Researcher: The target is a DUF2059 domain-containing protein from Vibrio.

Target sequence: MKRLKIASMAVALSVASMAHAELMTQDQLNSLFQDASTSPAALVEKFSQYPAADNLVPFLKETAKQRNEILPQVITHAFIKYPEHIDLIVQTARELGLSNQDITIAAIEAGIDPTIIAEATAAGIEAVAETPVPNAPTKKDPISAN

Starting binder: SPEAQLLQAIADEMLGRYLEQQYRGIVRRLRREGKLKLARKARRMLKEAIKKFKRRVAARRAAQ

Modeller: The structures here are modelled, so every effect on binding is a prediction, not a measurement.

Researcher: What does Gly16Leu do in the binder's first helix?

Modeller: It is predicted to be beneficial, and this variant becomes the parent sequence. Neither residue keeps contact with the target, so the effect may be indirect: leucine favors a helix more than glycine does. Binder Tyr18, Leu19 and Tyr23 gain packing on target Ala122, Pro114 and Thr104, respectively, while binder Leu46 loses target Ile108 and Pro114.

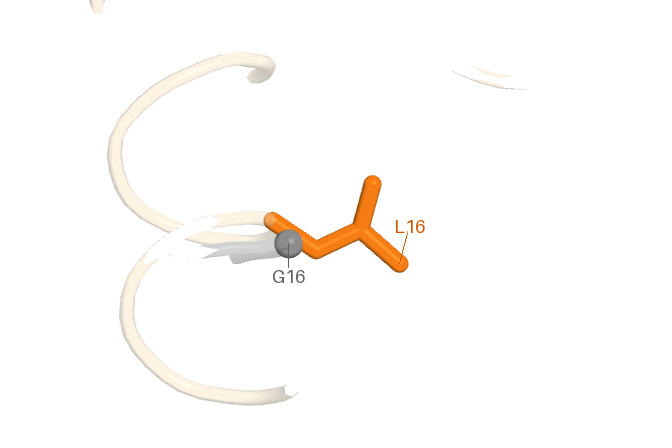
Gly16Leu, with the old residue gray and the new orange; target residues, blue in these close-ups, are too distant to appear. Dashes in these pictures mark polar contacts in a single prediction; the discussion ignores those that don't recur across predictions.

Researcher: And Arg31Lys with Leu46Phe, one in each helix?

Modeller: Predicted binding is improved, and both substitutions join the parent sequence. Position 31 stays off the interface, but Phe46 packs against target Thr104, Ile108 and Pro114, where leucine had no lasting contact. The ring plausibly fills a hydrophobic gap, though neither substitution is tried alone. The binder shifts: its Tyr18 gains a hydrogen bond to target Asn100, its Met45 reaches Ile112, its Leu19 trades Pro114 for Thr115, and its Tyr23 loses its packing.

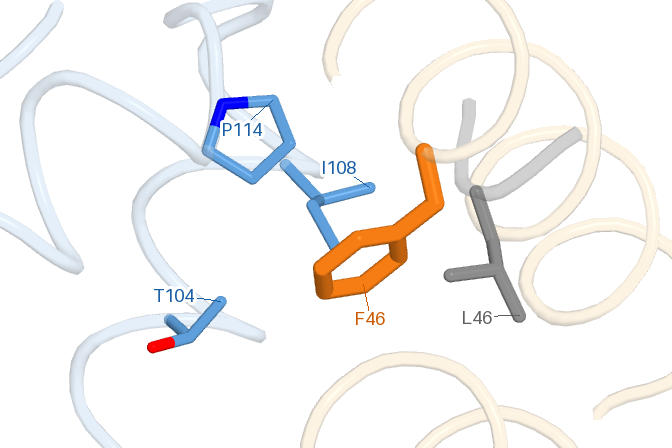
Leu46Phe beside target Thr104, Ile108 and Pro114.

Researcher: What about Leu15Ala with Ile26Phe, both in the first helix?

Modeller: The pair is predicted to be strongly deleterious, and no reliable binding arrangement emerges. In the parent sequence, Leu15 rests on target Ala118 and Glu119, and Ile26 on target Gln101, Thr104 and Ile105. Alanine may leave a gap, or phenylalanine may crowd its site.

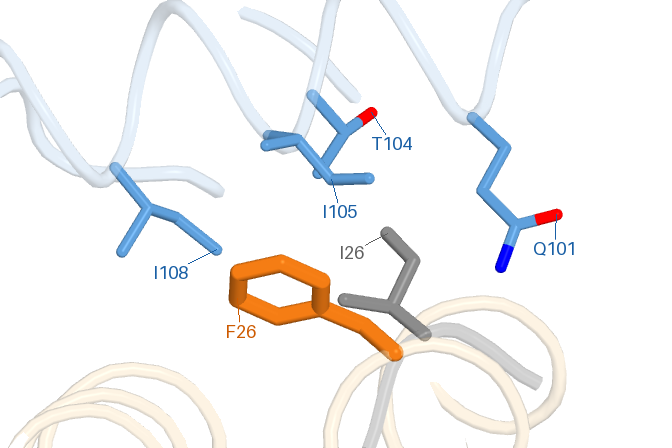
Ile26Phe with target Gln101, Thr104, Ile105 and Ile108.

Researcher: How do Gln21Phe and Gln22Met fare, further along from Leu15?

Modeller: Predicted binding is essentially unchanged, so neither is kept. Phe21 reaches target Ala136, where glutamine made no regular contact, and Met22 packs on target Asn100 and Gln101, which Gln22 only grazed. Extra contact here brings no evident advantage.

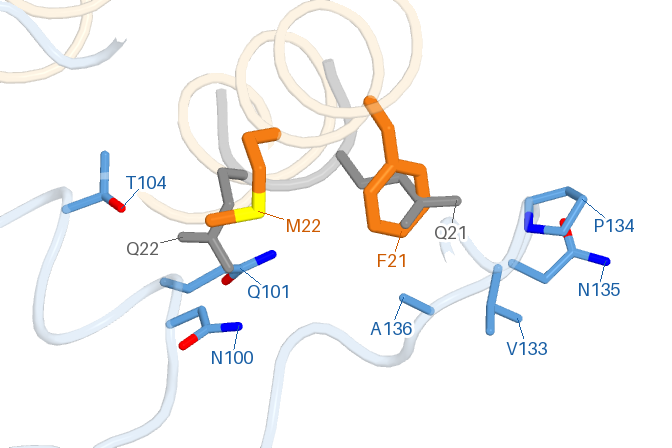
Gln21Phe and Gln22Met near target Asn100, Gln101, Thr104 and Ala136.

Researcher: What happens with Gln21Glu and Arg29Lys in the same helix?

Modeller: Together they are predicted to be neutral, and the parent sequence stays. Position 21 remains off the interface. Lys29 keeps arginine's packing on target Ile105 but loses the hydrogen bond to Gln101 and the salt bridge with Asp102, suggesting that those polar links are dispensable.

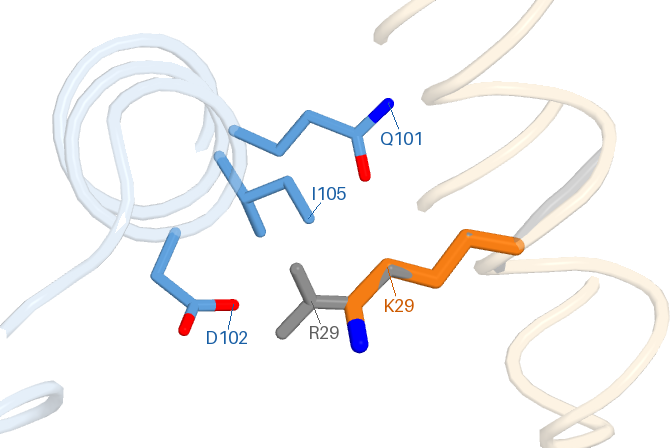
Arg29Lys beside target Gln101, Asp102 and Ile105.

Researcher: And Ala49Gln, in the second helix?

Modeller: Predicted binding is sharply reduced. Ala49 sits against target Pro114, whereas glutamine lies on Asp113 and Thr115. The binder moves, and although its Tyr18 gains packing on target Thr121, its Lys52 loses the salt bridge with Asp113. I infer that there is room here for little more than a methyl group.

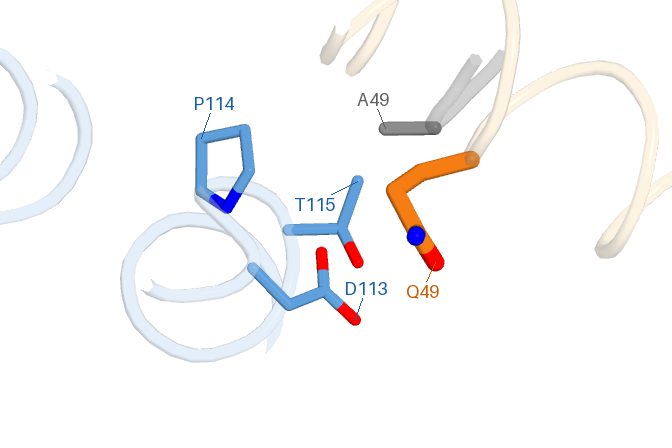
Ala49Gln with target Asp113, Pro114 and Thr115.

Researcher: What does Gly25Asp do in the first helix?

Modeller: It is predicted to be neutral and is not retained. Both residues merely brush target Gln101, so this spot seems open enough to accept a charge.

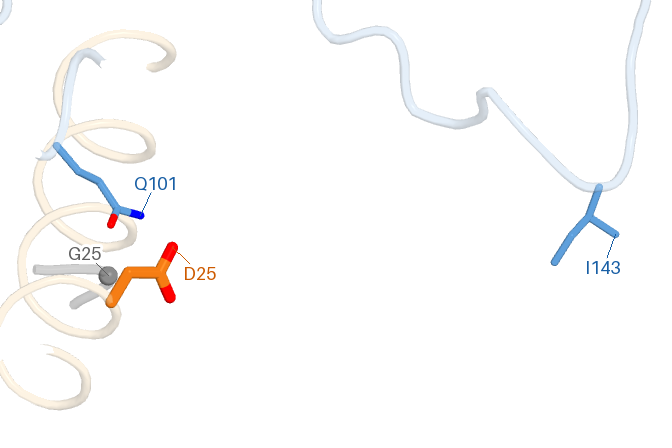
Gly25Asp near target Gln101 and Ile143.

Researcher: How about Ile10Met with Leu15Arg, earlier in that helix?

Modeller: This variant is predicted to be strongly deleterious. Position 10 has no persistent target contact either way. Arg15 gives up leucine's packing on target Ala118 and Glu119, and binder Leu19 loses target Thr115. A charged side chain probably suits this packing site poorly.

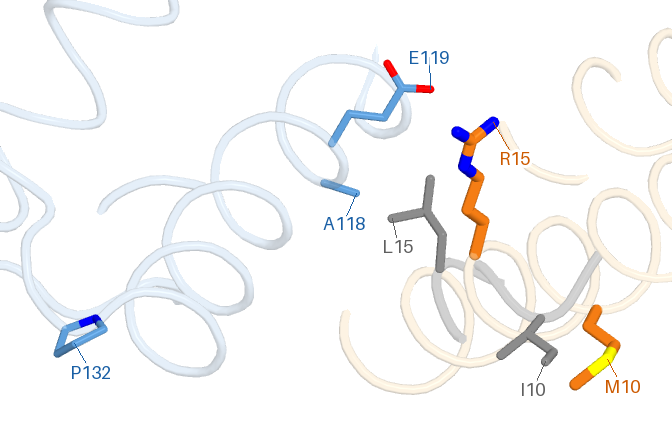
Leu15Arg and Ile10Met, with target Ala118, Glu119 and Pro132.

Researcher: And Leu15Arg paired with Arg28Thr?

Modeller: Predicted binding is reduced. Position 28, also in the first helix, stays clear of the target. Arg15 now forms a salt bridge with target Glu119, but leucine's packing is again missing. The ion pair seems a poor replacement, although Leu15Arg never appears alone.

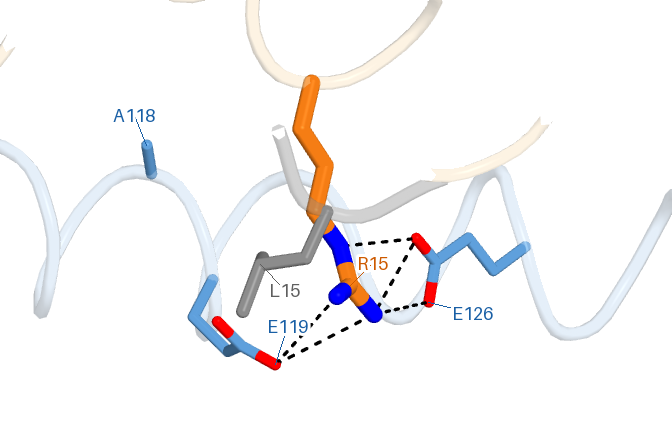
Leu15Arg near target Ala118, Glu119 and Glu126.

Researcher: What does Phe46Trp do?

Modeller: A large reduction in binding is predicted. Tryptophan touches the same target residues, Thr104, Ile108 and Pro114, but the binder shifts. Its Tyr18 loses the hydrogen bond to target Asn100, its Met45 loses Ile112, and its Leu19 slips from Thr115 to Pro114. The larger ring system probably displaces the surrounding interface.

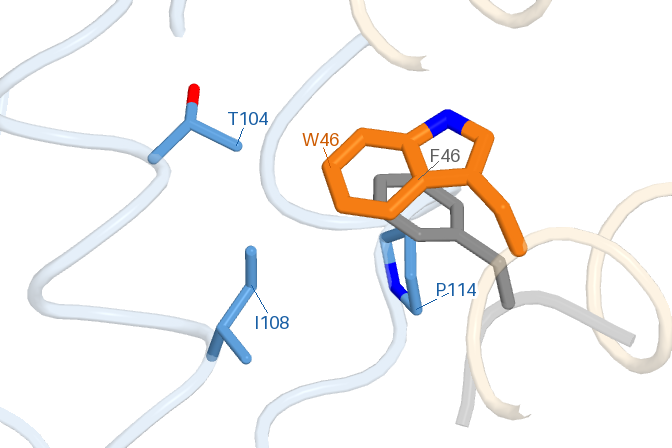
Phe46Trp beside target Thr104, Ile108 and Pro114.

Researcher: And Leu19Asn, in the first helix?

Modeller: It is predicted to be deleterious. Leucine spans target Thr115 and Ala118, while asparagine keeps only Thr115. As the binder repositions, its Ala49 picks up target Thr115 and its Lys52 loses the salt bridge with Asp113. A polar amide is presumably a poor partner for Ala118's methyl group.

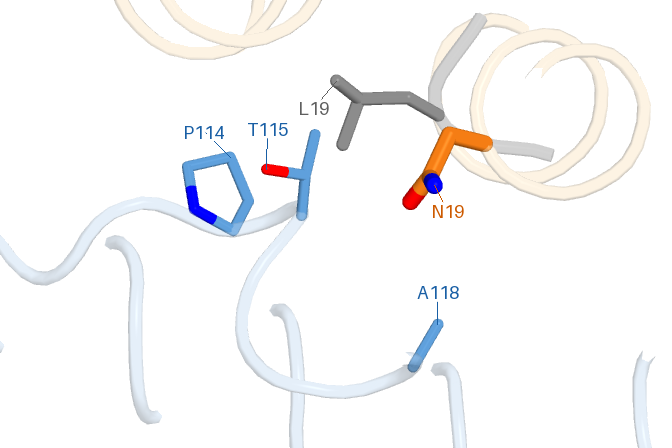
Leu19Asn with target Pro114, Thr115 and Ala118.

Researcher: What about Tyr18Glu with Ala49Leu?

Modeller: Predicted binding is greatly reduced. Tyr18 hydrogen-bonds to target Asn100 and Thr121 and packs on Ala118 and Ala122; glutamate exchanges all that for contact with Ile125. Leu49 keeps target Pro114 and adds Ala118, but the binder moves, its Leu15 detaching and its Leu19 leaving Thr115. Either substitution could be responsible.

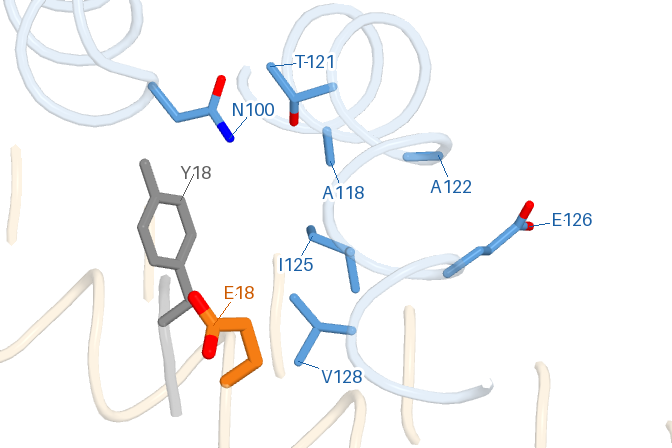
Tyr18Glu amid target Asn100, Ala118, Thr121, Ala122 and Ile125.

Researcher: How does Gln21Ser fare?

Modeller: Predicted binding is about unchanged, and the parent sequence stands. Neither side chain engages the target, which fits the apparent tolerance of phenylalanine and glutamate here.

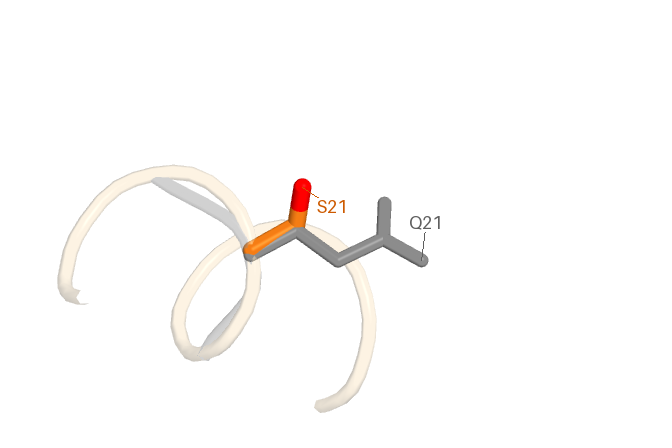
Gln21Ser, with no target residue near enough to draw.

Researcher: And Ile26Leu with Leu30Ala, in the first helix?

Modeller: They are predicted to be deleterious together. Leu26 keeps target Thr104 and Ile105 but loses Gln101, and Ala30 cannot reach Ile105 as leucine did. Binder Ala42 also loses target Ile108, and binder Leu19 trades Thr115 for Pro114. New hydrogen bonds, from binder Gln22 to target Thr104 and from the binder's Gly25 backbone to target Gln101, apparently cannot offset the thinner packing.

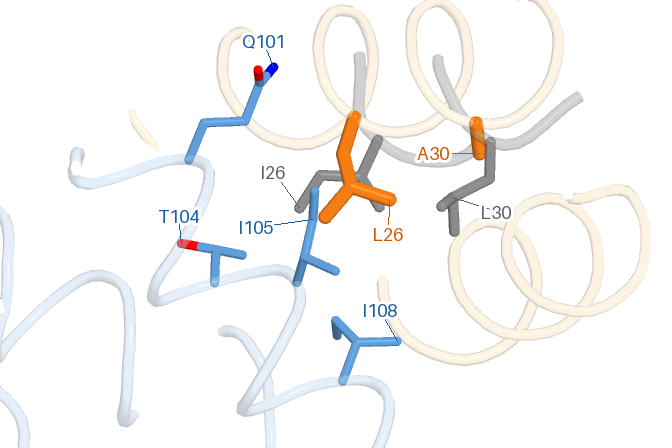
Ile26Leu and Leu30Ala with target Gln101, Thr104, Ile105 and Ile108.

Researcher: What if Arg29Lys is combined with Ala49Gln?

Modeller: The prediction is strongly deleterious. Lys29 again keeps only target Ile105, and Gln49 leaves Pro114 for Asp113 and Thr115. The binder shifts, separating its Leu15 from target Ala118 and breaking its Tyr18 bond to Asn100 and its Lys52 bridge to Asp113. Ala49Gln is the likely cause, since it is similarly damaging alone.

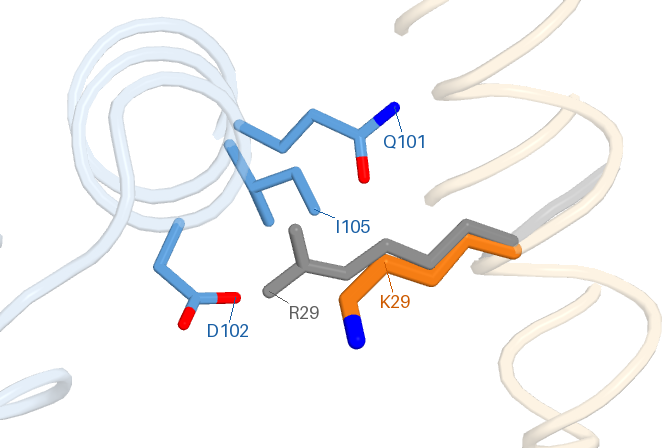
Arg29Lys next to target Gln101, Asp102 and Ile105.

Researcher: And Ile10Met with Ala49Leu?

Modeller: Predicted binding is much reduced. Position 10 remains off the interface, while Leu49 adds target Thr115 to Pro114. The binder is displaced, its Leu15 losing target Ala118 and Glu119 and its Leu19 losing Thr115. This suggests that bulk at 49 interferes even when hydrophobic.

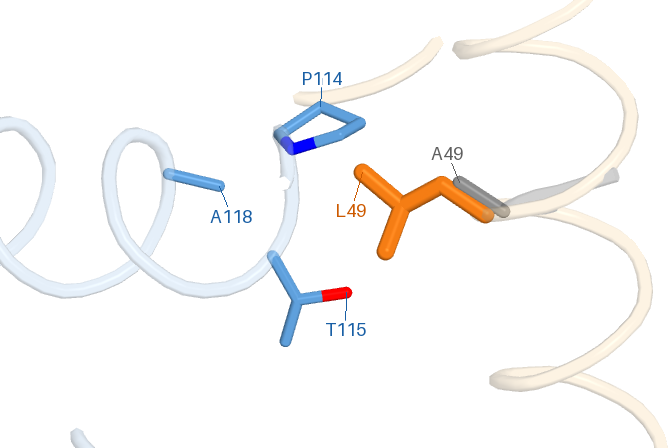
Ala49Leu with target Pro114, Thr115 and Ala118.

Researcher: What does Leu38Trp do in the second helix?

Modeller: It is predicted to be deleterious. Tryptophan still lies against target Glu109, but binder Lys41 loses its hydrogen bonds to the backbone of target Ile108 and Glu109, along with its packing on Ile108. The bulky ring may keep lysine from that helix end.

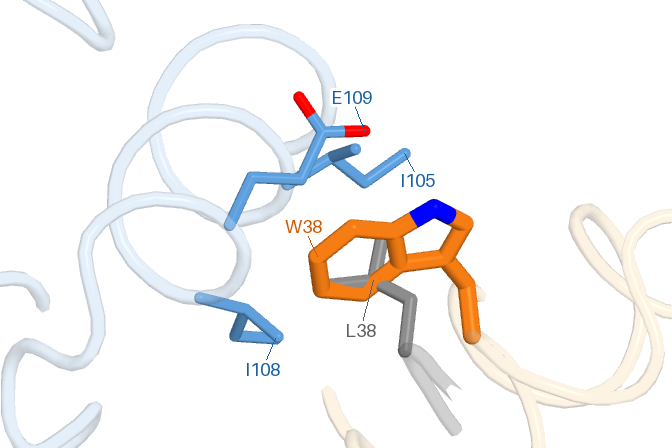
Leu38Trp near target Ile105, Ile108 and Glu109.

Researcher: How about Ala42Ile with Ala49Val, in the same helix?

Modeller: Predicted binding is severely reduced, with no dependable placement of the binder. The parent's alanines sit against target Ile108 and Pro114, respectively. Branched side chains may not fit there, though their separate effects are unknown.

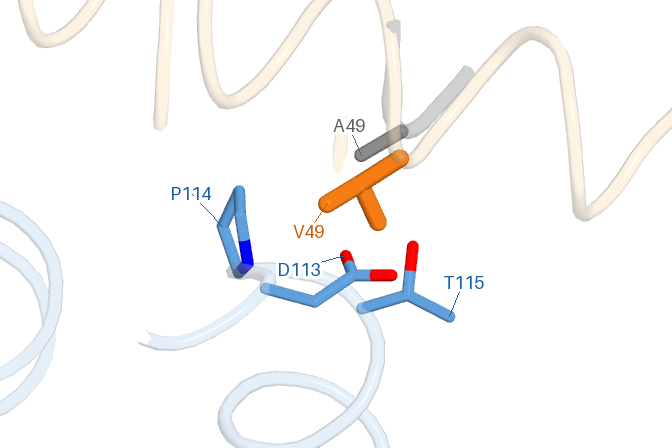
Ala49Val overlaid on the parent's pose, with target Asp113, Pro114 and Thr115.

Researcher: Which design is best overall?

Modeller: The parent sequence carrying Gly16Leu, Arg31Lys and Leu46Phe. Its predicted binding is greatly improved over the start, and its interface is modelled with confidence.

Final binder: SPEAQLLQAIADEMLLRYLEQQYRGIVRRLKREGKLKLARKARRMFKEAIKKFKRRVAARRAAQ

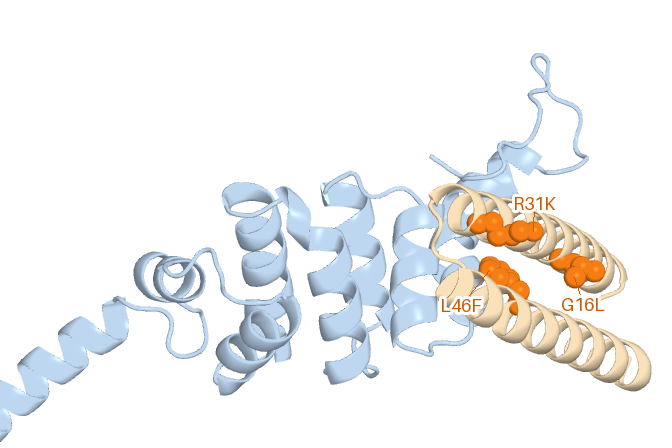
The final complex, with the target pale blue, the binder pale orange and side chains that differ from the start as orange spheres.

Researcher: What does this target want from a binder?

Modeller: The predictions favor closely fitted, largely hydrophobic packing around target Ile105, Ile108, Pro114 and Ala118. On the binder's first helix, that means leucines at 15 and 19, and tyrosine at 18 for both packing and hydrogen bonds. Ile26 and Leu30 cover target Ile105, and leucine is preferred to glycine at 16, perhaps for helix stability.

On the second helix, they favor phenylalanine at 46 and alanine at 49, with Ala42 and Met45 against target Ile108. Leu38 appears to leave room for Lys41 to bond to the target backbone. Binder Lys52 and Arg56 pair with target Asp113 and Glu119, though neither is substituted directly. Binder positions 21, 22, 25 and 29 look more tolerant.

The predictions argue against anything larger than alanine at 49, tryptophan at 38 or 46, and polar or charged replacements for the leucines at 15 and 19.